The starting design was a 63-residue minibinder that rested a strand, a long loop and the end of its helix against a bacterial MmcQ-like protein.

Target sequence: MDRAGVGKVCLALPGVTLDHPFGEDHDTYKVGGKMFAMVGGHGGVSFKVSDIAYEVLTDTGRAAPAPYMARAKWVHLSDPADWPDDELAEHLATAHGLVAGKLTRKARAELGLS

Starting binder: QIVREAKFPGGTAYVDENNELYMRLDGVDDDAPERVPDVDVPNYLSLSEEELAALFRELIARL

Backbone model:
């Protein structure tokens, strides 16, 4: 999928907002004020993963550690079209769930997630 | 060890006592600022807050 496809998948998830703290060329997808995915100005995508997925994806070279977010276990794809659309969509939904799961019960309730 | 900080849109830049750069992005769940690889600037401690913020906006534009 491309930048528009990533946005379509992310915005279909519950409680998602889009903003541009890094500029109009960078799409930032948040749940409860916390980032779970970003599309960069060159069309690459970065997203939150589990500790295990981080190790597998970076060890196999399917994704790189995300610049400035590797300690937080984010990975980066230079071209999201290199992945099957269903696989990337599943990872974006998982990223959303990982970030939403760390929100307080009050925050999840306010967003309709609990 | 952090001796300078500057806010930029979407995050905070830091410089330590050894003239090394770090950043933290707003909304990323992170325990500590992440080290930024050296850029071609000889002394980050001599930069104004505006110059540091502009530098980091340029680094983020590469994402």
């Amino acid at each position: 999928m491309d930048r528009a496809g990533v946005g379509k998948v992310c915005l279909a998830l519950p409680g998602v907002t889009l903003d541009h703290p890094f500029g109009e060329d960078h799409d930032t997808y948040k749940v409860g004020g916390k980032m779970f995915a970003m599309v960069g100005g060159h069309g690459g995508v970065s997203f939150k993963v589990s500790d295990i997925a981080y190790e597998v994806l970076t060890d196999t070279g399917r994704a790189a550690p995300a610049p400035y977010m590797a300690r937080a276990k984010w990975v980066h794809l230079s071209d999201p079209a290199d992945w099957p659309d269903d696989e990337l969509a599943e990872h974006l939904a998982t990223a959303h769930g990982l970030v939403a799961g760390k929100l307080t019960r009050k925050a999840r309730a306010e967003l309709g997630l609990s | 060890q952090i001796v300078r900080e500057a806010k930029f849109p979407g995050g905070t830049a830091y410089v330590d006592e050894n003239n090394e750069l770090y950043m933290r992005l707003d909304g990323v769940d992170d325990d500590a600022p992440e080290r930024v690889p050296d850029v071609d600037v000889p002394n980050y401690l001599s930069l104004s807050e505006e110059e540091l913020a502009a530098l980091f906006r340029e680094l983020i534009a590469r994402l």

All structures and binding outcomes here were computed, not measured.

The binder's Met23, Leu25, Val28 and Val36 covered a patch formed by target Phe22, Met35, Tyr68 and Met69. Binder Glu34 hydrogen-bonded to the target backbone from Met69 to Arg71, and binder Asp29 paired with target Lys102. Near the C-terminus, the binder's backbone hydrogen-bonded to target His26 and Gly41.

## Mutant 1: positions 27, 30 and 31

The binder's first substitutions were glycine 27 to aspartate, aspartate 30 to glycine and aspartate 31 to glycine. Gly27 shared a backbone hydrogen bond with target Met35, Asp30 grazed target Arg71, and Asp31 had no lasting contact.

Predicted association was favored over the starting design, making this the current lead. Asp27 kept the backbone bond and added a salt bridge to target Lys30. That charge pairing plausibly helped, though the glycines may also have relaxed the loop.

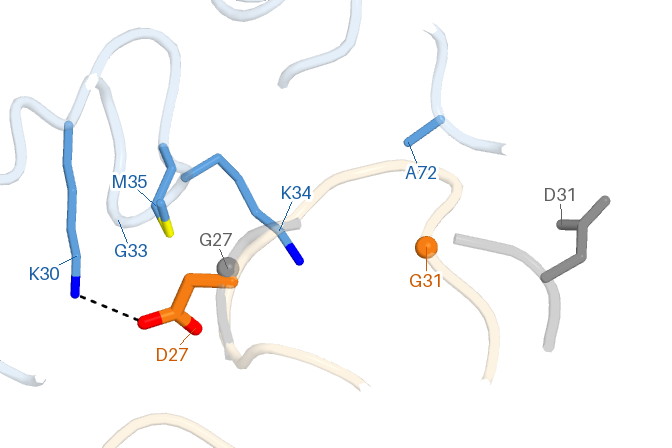
Glycine 27 to aspartate and aspartate 31 to glycine, old side chains gray and new orange, with target Lys30, Met35 and Ala72 in blue. Dashes in these pictures mark polar contacts in a single prediction; the text follows the consensus of the predictions, so the two can differ.

## Mutant 2: positions 25 and 59

Next came leucine 25 to phenylalanine and leucine 59 to isoleucine. Leu25 lay against target Phe22, Tyr68 and Met69, while Leu59 skimmed Tyr68.

This binder was predicted to underperform the current lead and was dropped. Ile59 gained packing against target Tyr68, but Phe25 lost it. Either new shape may have fitted less well.

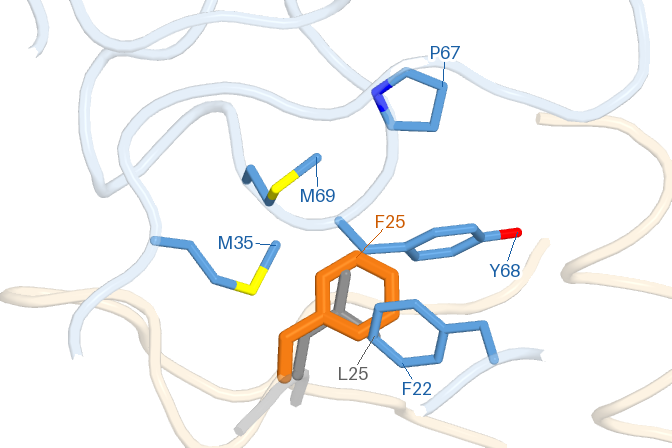
Leucine 25 to phenylalanine beside target Phe22, Tyr68 and Met69.

## Mutant 3: positions 36 and 61

Valine 36 to phenylalanine accompanied alanine 61 to threonine. Val36 rested on target Tyr68, and Ala61 brushed target His26 and His42.

The pair was expected to weaken the complex and was not kept. Both positions retained their contacts, suggesting that the added bulk bought nothing.

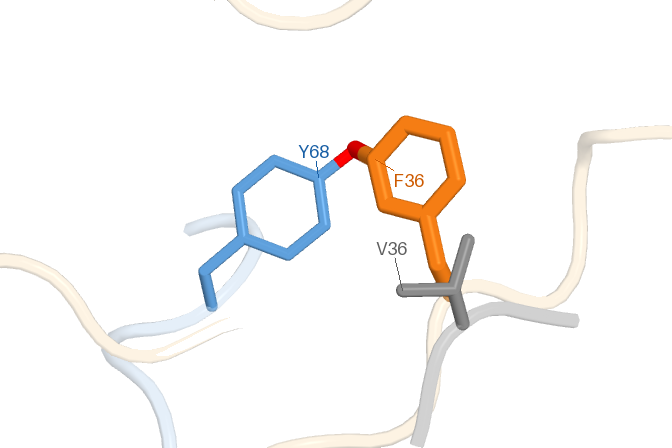
Valine 36 to phenylalanine beside target Tyr68.

## Mutant 4: position 34

Glutamate 34 to phenylalanine replaced a residue that lay along target Tyr68 through Arg71, hydrogen-bonding to that backbone.

If it were adopted, the prediction said, the target would be held far more weakly, so glutamate stayed. No reliable binding pose emerged. A carboxylate can accept hydrogen bonds from backbone amides, and a phenyl ring probably could not replace that anchor.

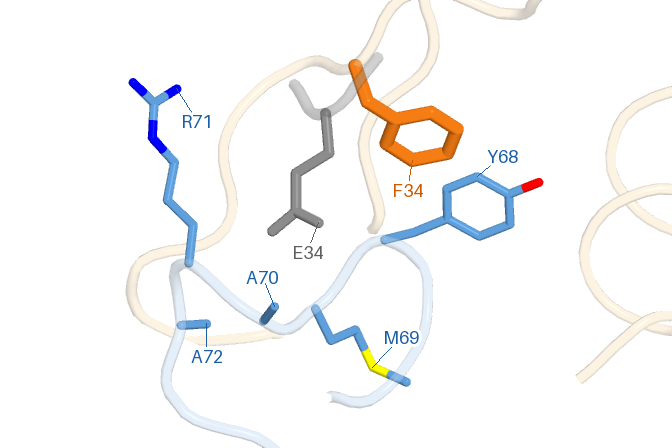
Glutamate 34 to phenylalanine beside target Tyr68 through Ala72.

## Mutant 5: positions 34 and 63

This mutant combined glutamate 34 to leucine with leucine 63 to valine. Glu34 gripped the target backbone, while Leu63 touched target Met38, Pro67 and Tyr68 and bonded to His26 through its own backbone.

Modelled association was strongly disfavored relative to the current lead, which stood. The binder could not be placed with confidence. Losing glutamate's hydrogen bonds was the likely cause, leaving the valine's effect unknown.

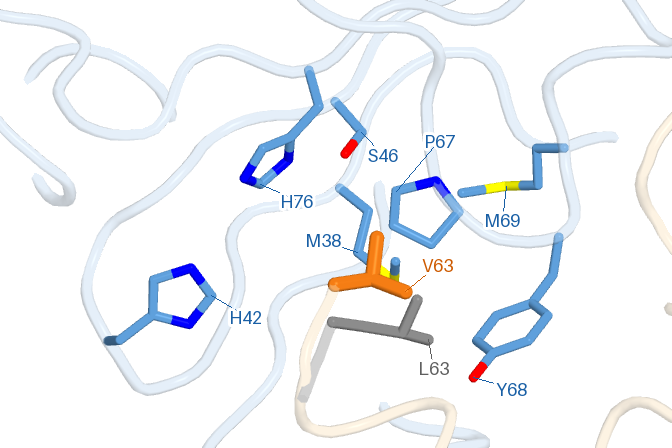
Leucine 63 to valine near target Met38, Pro67 and Tyr68.

## Mutant 6: positions 9 and 13

Proline 9 to glutamate came with alanine 13 to leucine. Pro9 grazed target Pro21, and Ala13 had no regular target partner.

This binder was predicted to outbind the current lead and replaced it. Neither position gained a contact, but the backbone of binder Leu59 acquired a hydrogen bond to target Tyr68. The benefit may have been indirect.

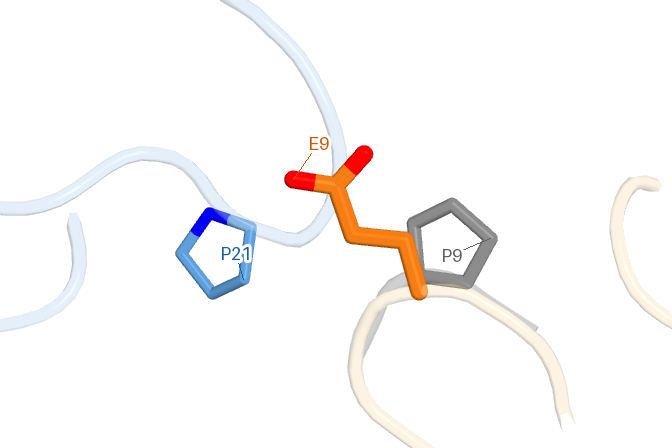
Proline 9 to glutamate beside target Pro21.

## Mutant 7: position 62

Arginine 62 to methionine altered a helix residue that leaned on target Tyr68.

The substitution was expected to weaken the complex and was discarded. Met62 only skimmed target Pro67 and Tyr68. Arginine often lies favorably against aromatic rings, and that packing was probably missed.

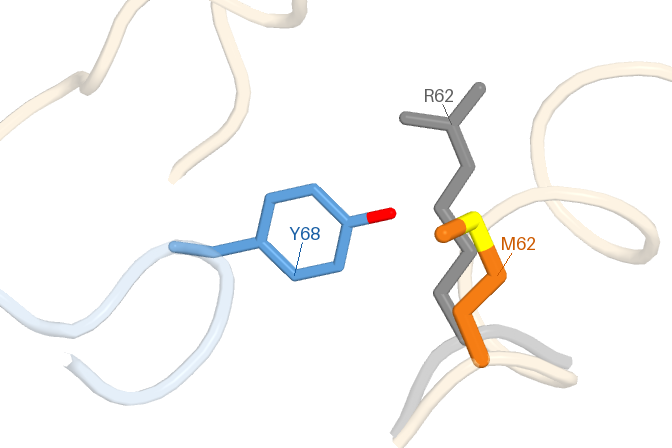
Arginine 62 to methionine beside target Tyr68.

## Mutant 8: position 32

Alanine 32 to valine enlarged a loop residue that just reached target Arg71.

With valine adopted, the target was predicted to be held more tightly, and this became the current lead. Val32 packed against target Arg71, its extra methyl groups probably meeting the nonpolar part of that long side chain.

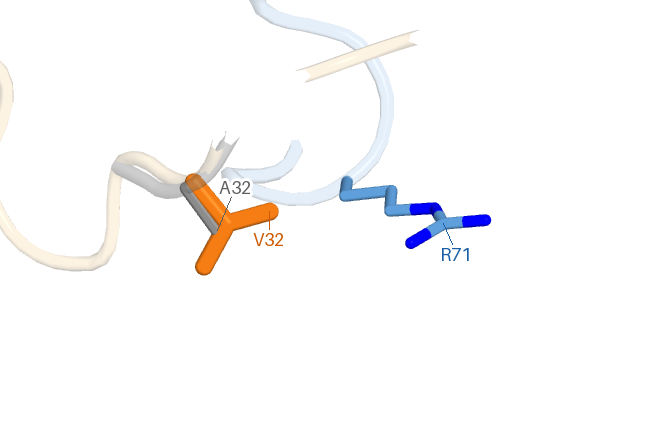
Alanine 32 to valine beside target Arg71.

## Mutant 9: positions 44 and 49

Tyrosine 44 to leucine, in a loop, joined glutamate 49 to aspartate, in the helix. Neither original residue consistently touched the target.

Computed association was favored over the current lead, and both were carried forward. The new residues also lacked steady contacts, so the interface offered no explanation.

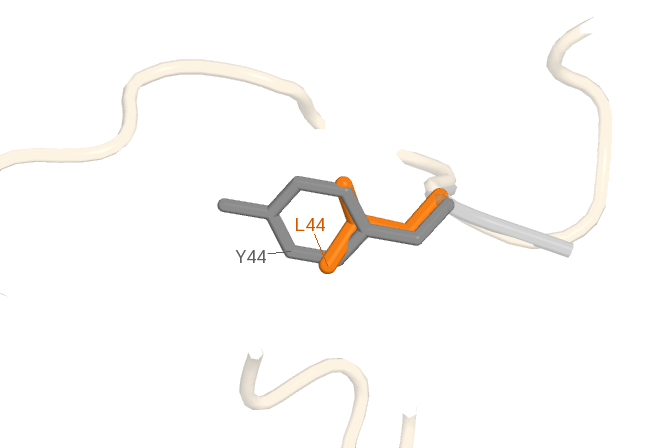
Tyrosine 44 to leucine, with no target residue close enough to draw.

## Mutant 10: position 50

Glutamate 50 to aspartate shortened a helix side chain with no lasting target contact.

This binder matched the current lead in predicted binding and was not kept. Asp50 stayed off the interface with the same charge, probably explaining the tie, although binder Glu34 gained a bond to the backbone of target Met69.

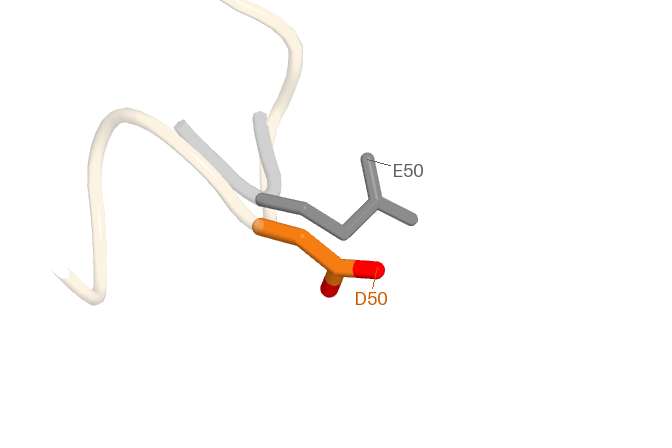
Glutamate 50 to aspartate, with no target residue within drawing range.

## Mutant 11: positions 17 and 37

Glutamate 17 to aspartate and proline 37 to glutamate changed two loop residues without steady target partners.

They were expected to leave the complex about as strong, and the current lead stayed. Neither new residue engaged the target, which likely explains the tolerance.

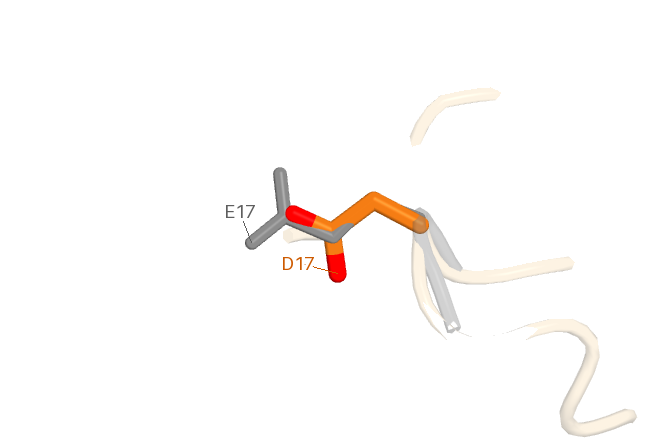
Glutamate 17 to aspartate, with no target residue near enough to show.

## Mutant 12: positions 9, 27 and 30

Here the substitutions were glutamate 9 to tryptophan, aspartate 27 to tyrosine and glycine 30 to tryptophan. Glu9 by now rested on target Pro21, Asp27 paired with target Lys30, and Gly30 brushed target Ala72.

Had these been adopted, the modelled hold on the target would have been far weaker. Tyr27 packed against target Pro21, Lys30 and Met35 but made no salt bridge, and both tryptophans made only glancing contact. Binder Leu25 and Val28 lost packing with target Phe22 and Trp74, respectively. Lost charge pairing and added bulk may both have hurt.

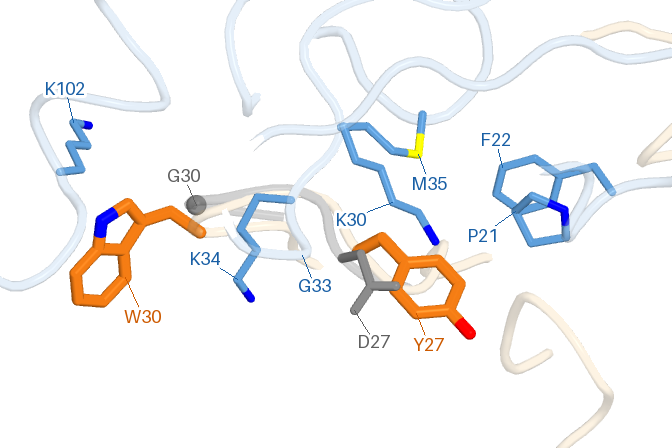
Aspartate 27 to tyrosine and glycine 30 to tryptophan near target Pro21, Lys30, Met35 and Lys102.

## Mutant 13: positions 25, 59 and 60

This mutant carried leucine 25 to phenylalanine, leucine 59 to valine and isoleucine 60 to serine. Leu25 and Ile60 both touched target Phe22, and Leu59's backbone bonded to target Tyr68.

Predicted association was heavily disfavored relative to the current lead, so none was kept. Phe25 additionally reached target Met35, but Val59 traded the hydrogen bond for packing, and binder Arg62 lost its packing on target Tyr68. Ser60 still met target Phe22, presumably with less nonpolar surface. The effects could not be separated.

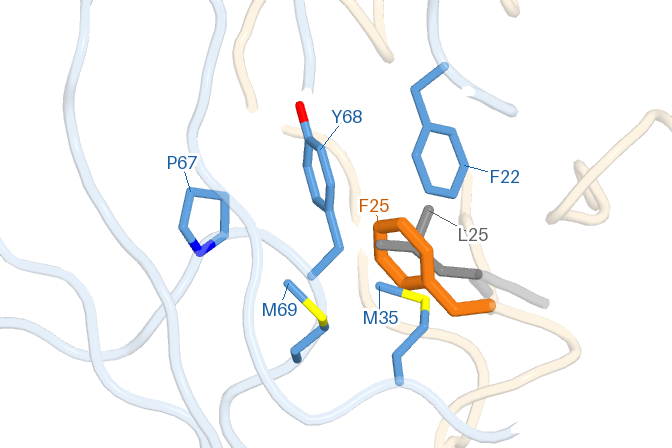
Leucine 25 to phenylalanine among target Phe22, Met35, Tyr68 and Met69.

## Mutant 14: positions 27, 61 and 62

Aspartate 27 to tyrosine was combined with alanine 61 to methionine and arginine 62 to glutamate. Asp27 paired with target Lys30, Ala61 grazed target His42, and Arg62 lay on target Tyr68.

This binder was predicted to underperform the current lead and was set aside. Tyr27 again exchanged the salt bridge for packing, Met61 skimmed target His26, and Glu62 found no partner. The losses at positions 27 and 62 were both plausible causes.

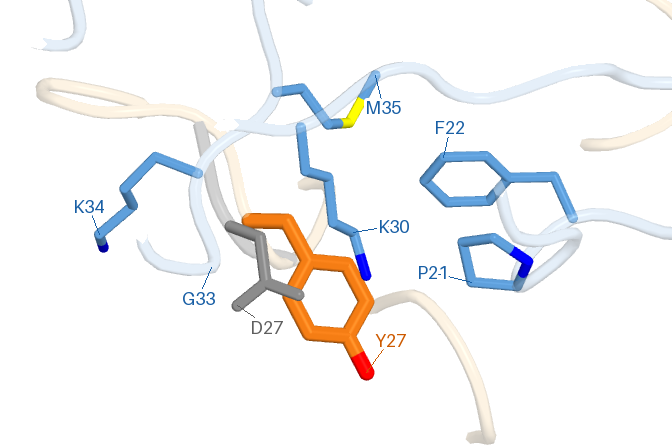
Aspartate 27 to tyrosine beside target Pro21, Lys30 and Met35.

## Mutant 15: position 32

Valine 32 to tryptophan enlarged the side chain resting on target Arg71.

It was expected to weaken the complex, so valine stayed. Trp32 touched the same arginine and gained no other partner, suggesting that this spot suited a modest nonpolar group better than a large ring.

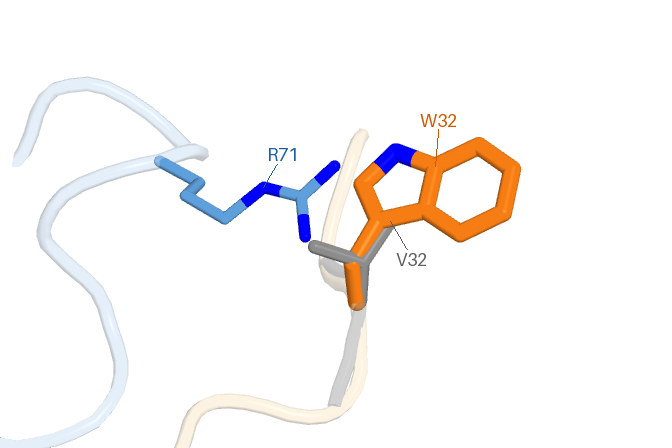
Valine 32 to tryptophan beside target Arg71.

## Mutant 16: position 59

Leucine 59 to isoleucine now appeared alone. Leu59's backbone hydrogen-bonded to target Tyr68.

Were it adopted, the target would be held more weakly by prediction, so leucine remained. Ile59 packed against target Tyr68, but the hydrogen bond and binder Arg62's packing disappeared, despite new bonds from binder Glu34 and Leu63. Isoleucine, like valine, branches next to the backbone and suits helices less well, which may have shifted this segment.

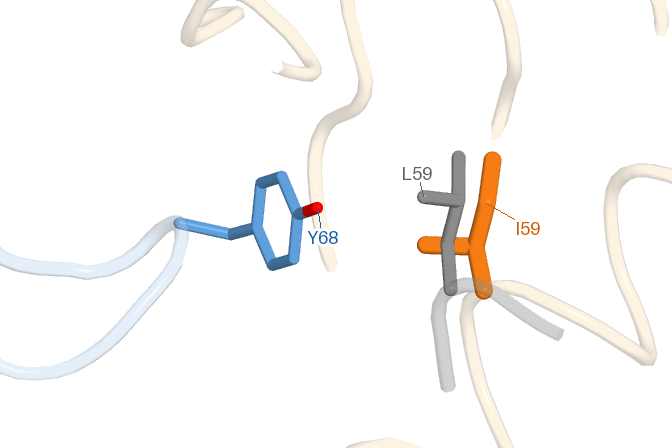
Leucine 59 to isoleucine beside target Tyr68.

## Mutant 17: positions 27 and 34

Aspartate 27 to glutamate accompanied glutamate 34 to tryptophan. Asp27 paired with target Lys30, and Glu34 bonded to the backbone of target Ala70 and Arg71.

Computed association was strongly disfavored relative to the current lead, and both were dropped. No trustworthy pose was found. Given the earlier results, losing Glu34 was the likelier cause.

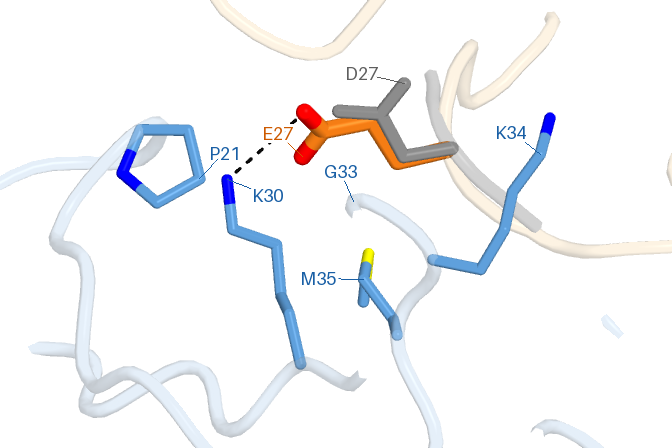
Aspartate 27 to glutamate near target Lys30 and Met35.

## Mutant 18: positions 25, 29 and 34

The substitutions were leucine 25 to isoleucine, aspartate 29 to serine and glutamate 34 to arginine. Leu25 covered target Phe22, Tyr68 and Met69, Asp29 touched target Lys102, and Glu34 held the target backbone.

This binder was predicted to fall far short of the current lead and was discarded. Ile25 kept those partners and added target Met35, while Ser29 made only faint contacts. Arg34 lacked the backbone bonds and brought positive charge near target Arg71, probably adding repulsion.

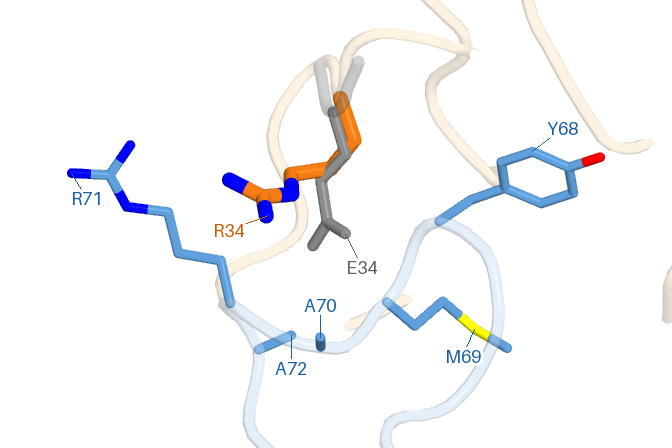
Glutamate 34 to arginine beside target Tyr68 through Ala72.

## The resulting design

The best design overall was mutant 9, which included the substitutions from mutants 1, 6 and 8. Its interface was confidently modelled, and its predicted binding was far better than the starting design's.

Final binder: QIVREAKFEGGTLYVDENNELYMRLDDVDGGVPERVPDVDVPNLLSLSDEELAALFRELIARL

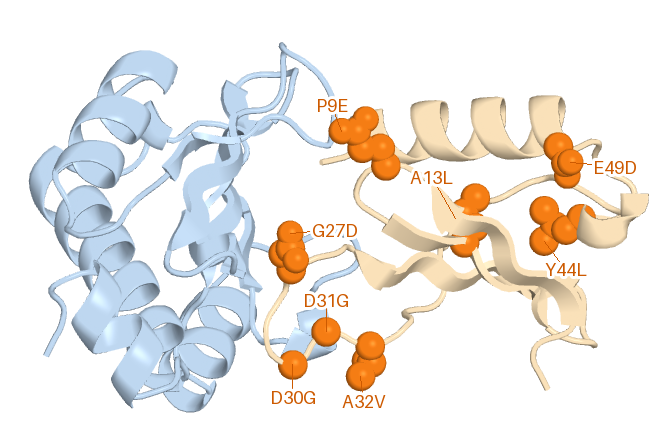
The whole final complex, with the target pale blue, the binder pale orange and side chains that differ from the start as orange spheres.

Above all, the predictions favored glutamate at binder position 34, bonding to the target backbone at Ala70 and Arg71. Every mutant with an aromatic, aliphatic or positive residue there fared far worse. They also favored a compact valine at binder position 32 against target Arg71, and aspartate at 27 facing target Lys30, though that position never changed alone.

Around target Tyr68, the preferred binder residues were leucine at 59 and arginine at 62. Aliphatic side chains at binder positions 25, 36, 60 and 63 covered the target's Phe22 and Tyr68 patch, although these too were varied only in combinations. The predictions argued against branching next to the backbone at position 59, and against large aromatics in place of compact interface residues, even where they touched more of the target.